Side-chain substitutions in a minibinder against a PIN domain-containing protein

A binder for this site must cover a patch of phenylalanine, leucine and isoleucine while accommodating the lysines, glutamates and arginine around it. Burying nonpolar surface is favorable, but stripping water from a charge is costly. The target is a PIN domain-containing protein from Candidatus Gottesmanbacteria. All structures and binding outcomes here are computed, with no affinity measurements behind them.

Target sequence: MTSILSGKWVFDSNIFIYFLDQSSPFFEQSKTLFAEIISGKIKAYCGQQNIIEVERILIQRYKRKISETIPKMKILIKEFSFWVLTPFPYTIKTFHSLVPSIKPGGDFFDYYLAATMLDNGIDRIFTVNTKDFSNIKEIEAVNPFV

Starting binder: EREREERRREIRKGREAKVKYIAAFLRSDDPAESEAMKVILSRITKKLRERLRRQEERMKRRRRRRRRRRRR

The 72-residue binder lays its first helix across the patch, while its second helix touches the edge. Each mutant is compared with the parent, the best design so far. Substitutions are always in the binder, and target residues are marked as such.

The first mutant combines Phe25→Leu and Leu41→Tyr. Phe25, in the first helix, lies against target Lys72 and Ile75, and Leu41, in the second, against target Glu79. The predicted effect is a large loss of binding. No reliable bound arrangement emerges, so contacts cannot explain the loss.

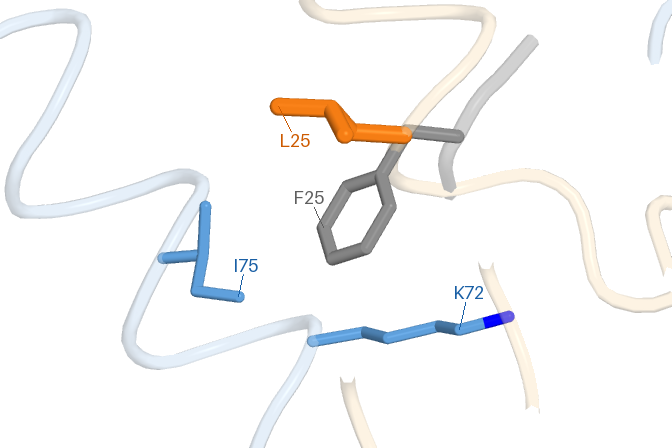
Phe25→Leu beside target Lys72 and Ile75, with the old side chain gray, the new one orange and target residues blue. Throughout, dashed lines are the polar contacts of just the one model drawn; the discussion ignores those that don't recur across predictions.

Arg27→Gln and Leu48→His replace an arginine hydrogen-bonded to target Gln22 and a leucine grazing target Ile38. If tested, this mutant is expected to come out level with the parent, which stays. Gln27 bonds to the backbone of target Gln22 and His48 rests on target Ile38, probably an even exchange.

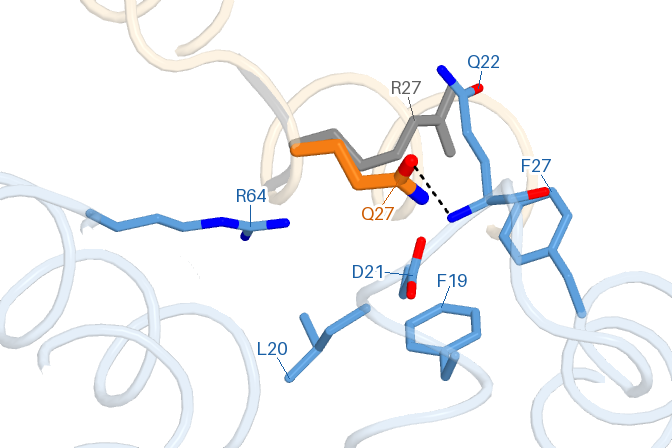
Arg27→Gln near target Leu20, Gln22 and Arg64.

Glu16→Met and Ile40→Glu alter one position in each helix, neither in steady contact with the target. The mutant is predicted to bind better, and it becomes the parent. Met16 now lies against target Lys31, while Glu40 finds no partner. Methionine may help by covering the hydrocarbon stem of that lysine, although neither substitution is tried alone.

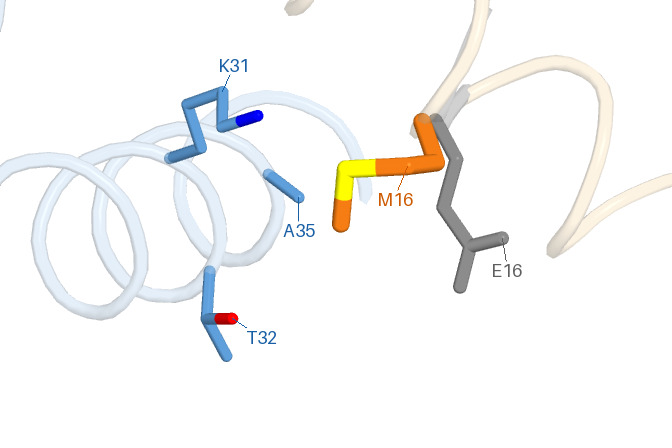
Glu16→Met near target Lys31, Thr32 and Ala35.

Glu1→Ser changes the free tip of the binder, and Arg15→Ile changes a residue resting on target Ile38 and Ser39. Predicted binding improves greatly, and both are carried forward. Ile15 keeps those contacts and adds target Ala35, while binder Arg12 gains a salt bridge to target Glu36. A compact nonpolar side chain plausibly suits this uncharged spot better than arginine.

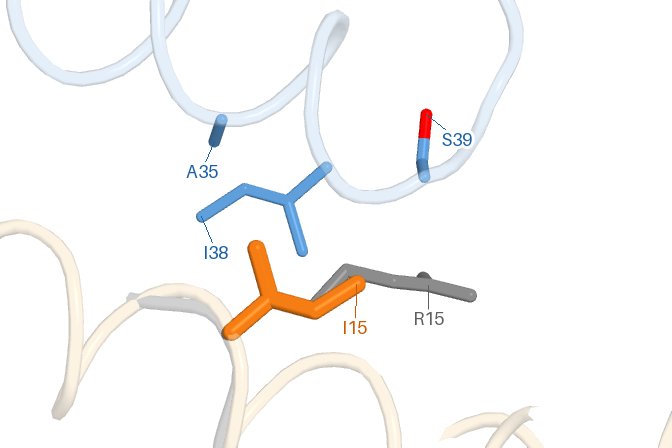
Arg15→Ile near target Ala35, Ile38 and Ser39.

Next come Arg4→Leu, away from the interface, and Lys18→Tyr, where lysine touches target Ile38 and pairs with target Glu79. The mutant is predicted to roughly match the parent and is not adopted. Tyr18 keeps both partners, with a hydrogen bond apparently standing in for the salt bridge, though binder Leu41 slips off the glutamate.

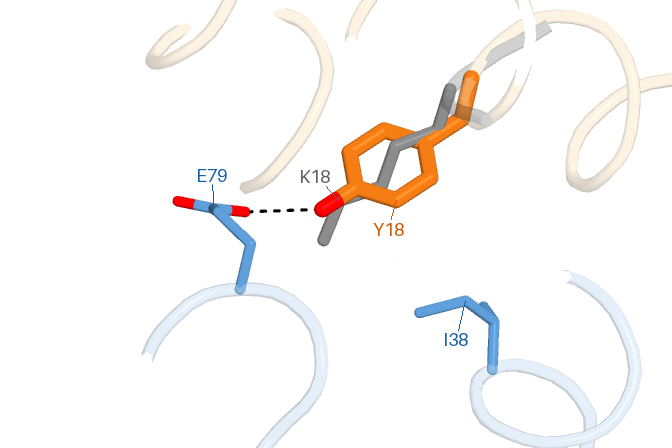
Lys18→Tyr near target Ile38 and Glu79.

Arg12→Met and Leu41→Gln replace the arginine paired with target Glu36 and the leucine against target Glu79. The binder is expected to be far less able to bind. Met12 only brushes the target, Gln41 hydrogen-bonds to target Glu79, and packing on target Phe19, Phe27 and Ile75 thins. Either the lost salt bridge or the lost leucine could be responsible.

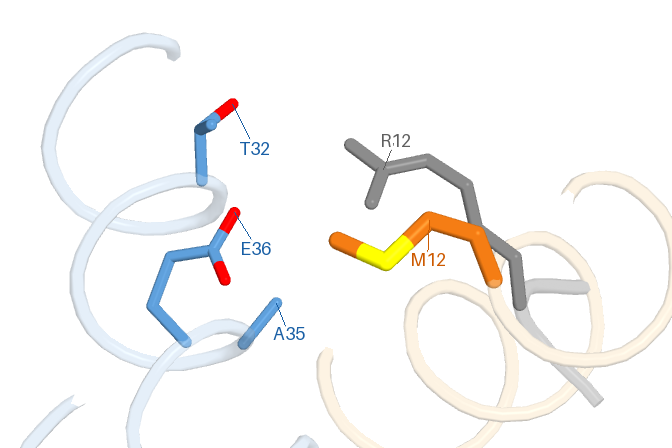
Arg12→Met near target Thr32, Ala35 and Glu36.

Lys18→Tyr, Arg27→Asp and Leu41→Lys change two neighbors of target Glu79 and, at position 27, the partner of target Gln22. Computed binding drops sharply. Asp27 forms a salt bridge with target Arg64, and Lys41 with target Glu79. However, Asp27 also approaches the like-charged target Asp21, and contacts with target Phe19, Lys72 and Ile75 disappear. New charge pairs apparently do not repay these costs.

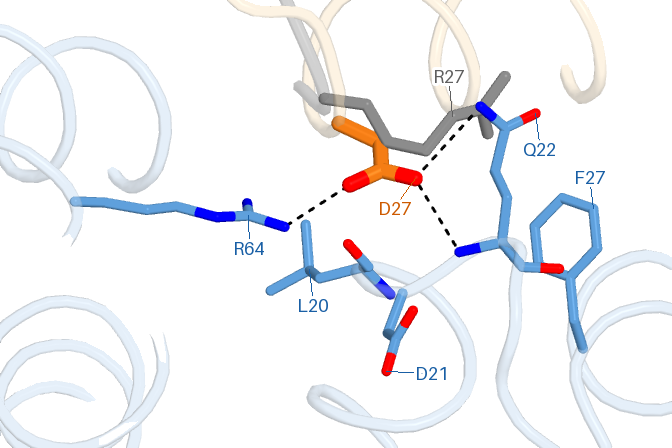
Arg27→Asp near target Asp21, Gln22 and Arg64.

Lys18→Arg and Ser34→Thr are conservative changes to residues that pair with target Glu79 and hydrogen-bond to target Lys72, respectively. This mutant is expected to fall behind the parent. Arg18 keeps the salt bridge, but Thr34 scarcely reaches the lysine, and binder Thr45 loses its bond to target Glu79. The extra methyl group at position 34 may unsettle the second helix.

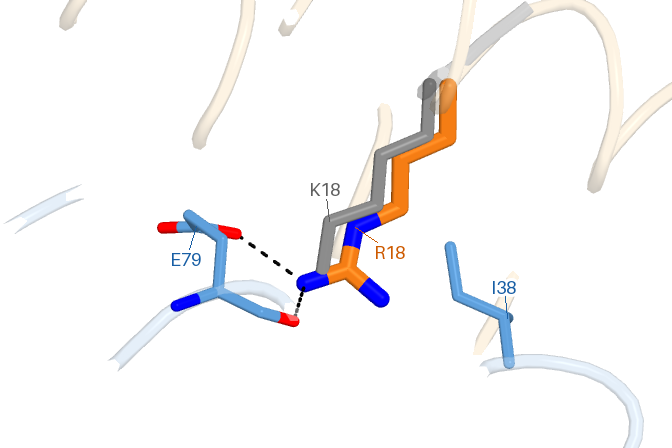
Lys18→Arg near target Ile38 and Glu79.

Leu26→Phe and Leu41→Gln replace one leucine nestled among target Leu20, Lys72 and Leu76 and another against target Glu79. The result is predicted to bind much less well. Phe26 reaches target Leu58 and Met73, but the binder shifts, carrying Gln41 to target Ser24 and Pro25 and breaking two hydrogen bonds to target Lys72. The ring may be too bulky for the original fit, though Gln41 is also suspect.

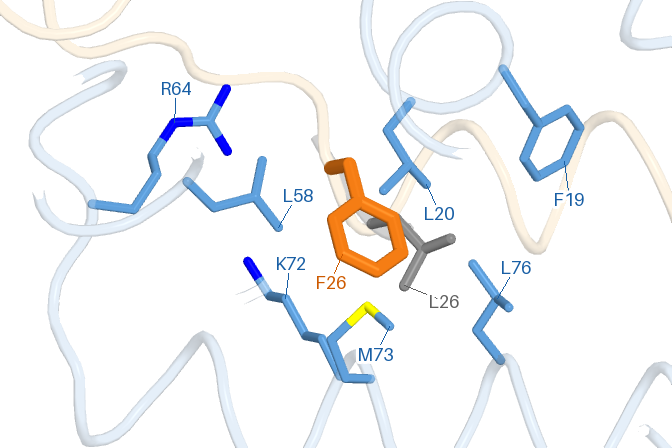
Leu26→Phe near target Leu20, Leu58, Lys72, Met73 and Leu76.

Ala23→Val and Phe25→Trp enlarge an alanine touching target Phe19 and Phe27 and a ring lying on target Lys72 and Ile75. The modelled effect is weaker binding. Val23 adds target Lys31, but Trp25 leaves target Lys72 and binder Leu26 leaves target Leu76. The combined bulk may disturb the seating of the helix end.

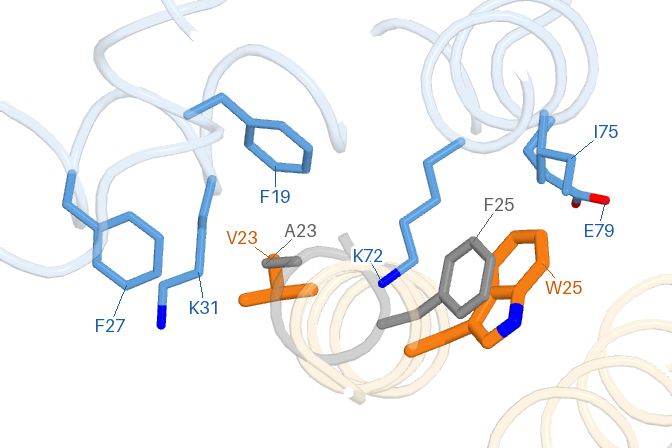
Ala23→Val and Phe25→Trp near target Phe19, Phe27, Lys72 and Ile75.

Arg27→Met, Ser34→Phe and Leu52→Ala replace the hydrogen-bond partners of target Gln22 and Lys72, plus a leucine grazing target Ile38. In a test, this mutant would be expected to trail the parent. Met27 spreads over target Leu20, Asp21, Gln22 and Phe27, Phe34 meets target Lys72 and Ile75, and Ala52 has no steady contact. The added packing seemingly cannot replace the hydrogen bonds.

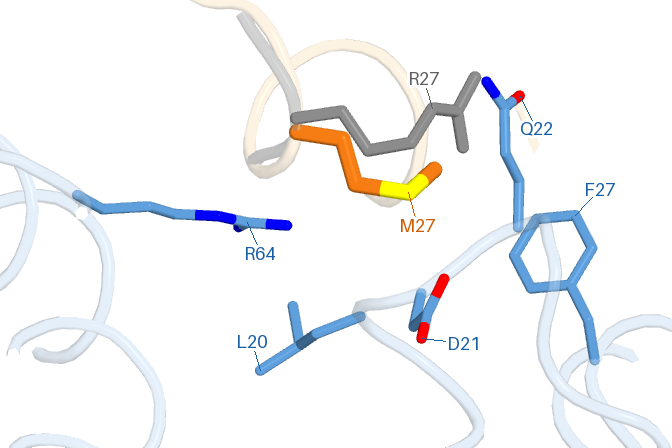
Arg27→Met near target Leu20, Asp21, Gln22 and Phe27.

Val19→Phe comes with Pro31→His. The valine sits among target Phe19, Lys31, Ala35 and Phe80, while the proline just reaches target Glu68. The binder is predicted to be much less able to bind. No trustworthy complex is available to inspect, but a ring could plausibly overfill the space that valine occupies.

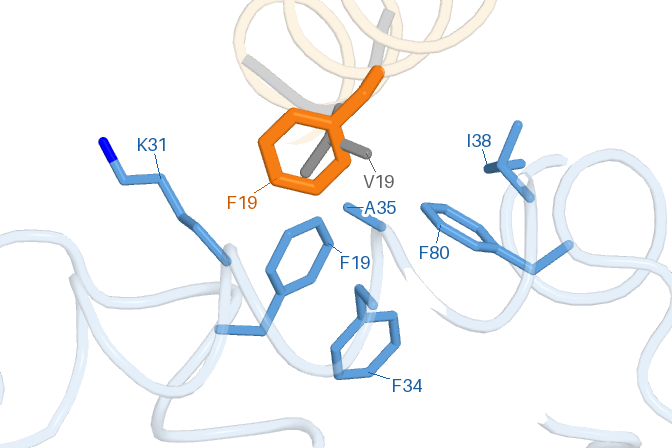
Val19→Phe near target Phe19, Phe34, Ala35 and Phe80.

Ile22→Val trims a residue touching target Phe19, Glu79 and Phe80, and Arg27→Lys changes the partner of target Gln22. They do essentially nothing to predicted binding, so the parent stays. Val22 still meets both rings, which may be what matters there. Lys27 touches target Gln22 without a hydrogen bond, suggesting that this bond is dispensable.

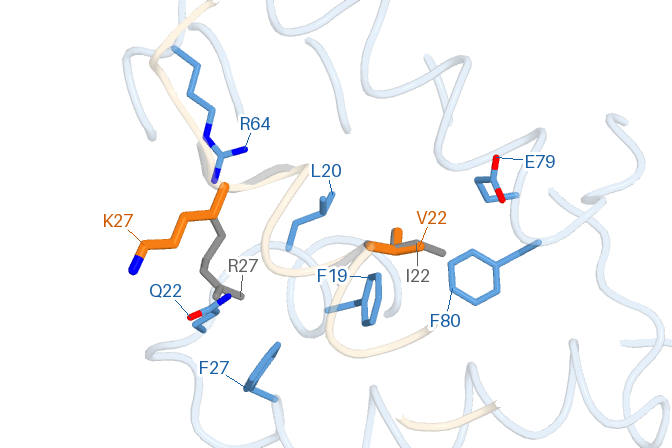
Ile22→Val and Arg27→Lys near target Phe19, Gln22, Glu79 and Phe80.

Ala23→Ile and Leu41→Ile alter the alanine on target Phe19 and Phe27 and the leucine on target Glu79. The mutant is expected to tie with the parent, which is retained. Both isoleucines preserve those contacts, and Ile23 adds target Lys31. Position 23 appears to have spare room, making Trp25 the likelier problem in the earlier mutant with Val23.

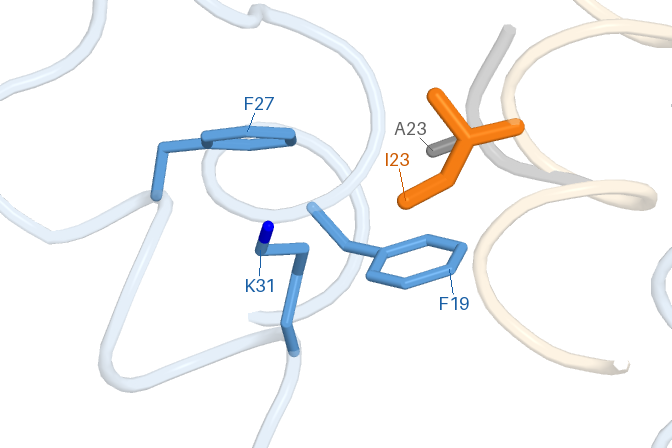
Ala23→Ile near target Phe19, Phe27 and Lys31.

Lys18→Tyr and Arg27→Asp return, now with Lys20→Ser. The old residues pair with target Glu79, bond to target Gln22 and brush target Lys31, respectively. This mutant is predicted to bind better and becomes the parent. Each new residue hydrogen-bonds to the corresponding partner, and Asp27 also pairs with target Arg64, so the gain may reflect a better match to the polar rim. The earlier mutant with Tyr18 and Asp27 carried Lys41 and lacked Ser20, casting suspicion on that lysine.

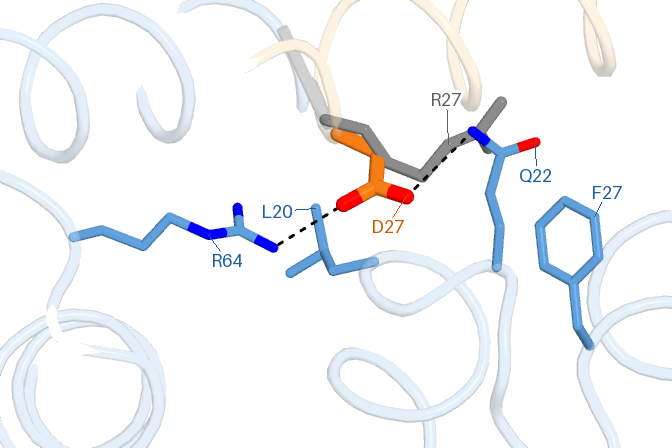
Arg27→Asp near target Leu20, Gln22, Phe27 and Arg64.

Phe25→Tyr and Leu41→Lys change the ring on target Lys72 and Ile75 and the leucine on target Glu79. Predicted binding falls steeply. Tyr25 keeps its packing and Lys41 forms a salt bridge, but binder positions 25 and 34 lose their hydrogen bonds to target Lys72. Position 41 again seems to prefer a nonpolar side chain, despite facing an acid.

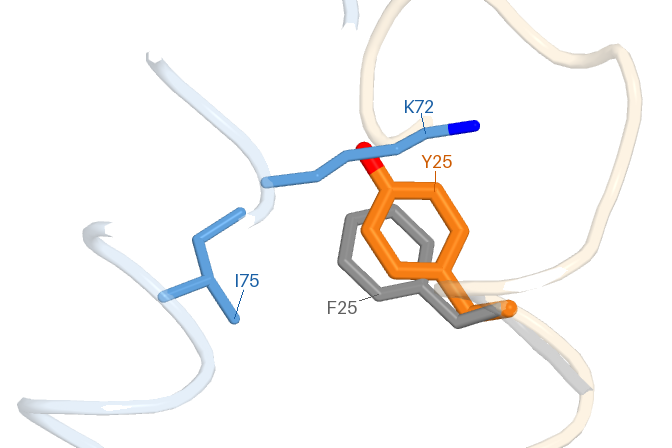
Phe25→Tyr near target Lys72 and Ile75.

Ser34→Lys and Lys38→Ala replace second-helix residues that bond to target Lys72 and lean on target Ile75. If tested, the mutant is expected to finish far behind the parent. Lys34 puts a positive charge beside target Lys72, Ala38 makes no steady contact, and binder Phe25 lets go of that target lysine. Repulsion and lost packing probably both contribute.

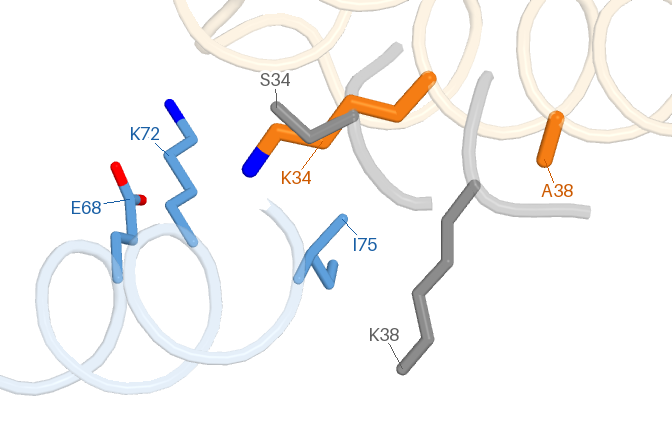
Ser34→Lys and Lys38→Ala near target Glu68, Lys72 and Ile75.

Ala32→Glu, Leu41→Lys and Arg49→Glu also lie in the second helix. Ala32 has no steady partner, Leu41 touches target Glu79, and Arg49 grazes target Lys78 and Glu79. The mutant is predicted to bind far more weakly. None of the new residues holds a contact, and binder Pro31 leaves target Glu68, suggesting that this helix loosens from the target.

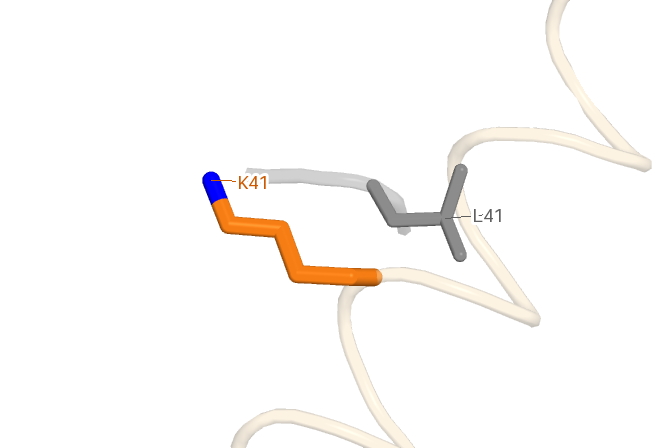
Leu41→Lys, with the old binder overlaid on the new pose and no target residue near enough to draw.

The best design overall carries Glu1→Ser, Arg15→Ile, Glu16→Met, Lys18→Tyr, Lys20→Ser, Arg27→Asp and Ile40→Glu. It is predicted to bind far better than the starting binder, through a confidently modelled interface.

Final binder: SREREERRREIRKGIMAYVSYIAAFLDSDDPAESEAMKVELSRITKKLRERLRRQEERMKRRRRRRRRRRRR

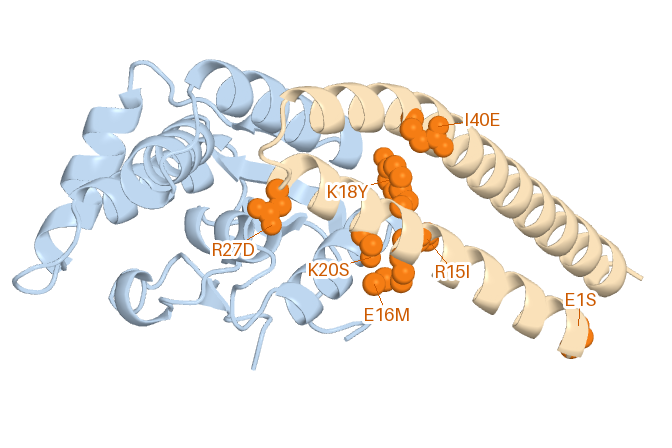
The final complex, with the target pale blue, the binder pale orange and side chains that differ from the start as orange spheres.

For this target, the predictions favor a first helix with a closely fitted nonpolar face of Ile15, Met16, Val19, Ile22, Ala23, Phe25 and Leu26. Valine at position 22 and isoleucine at 23 appear tolerated. Around that face, they favor polar partners for the rim: Arg12 for target Glu36, Tyr18 or Lys18 for target Glu79, Ser20 for target Lys31, and Asp27 for target Gln22 and Arg64. On the second helix, they favor a small serine at 34 for target Lys72, the long Lys38 against target Ile75, and leucine or isoleucine at 41.

Because the substitutions come in groups, the things to avoid are inferences. The predictions disfavor phenylalanine at binder positions 19 and 26, replacements for Phe25, larger residues at 34, and polar or charged residues at 41, even when these offer a new hydrogen bond or salt bridge.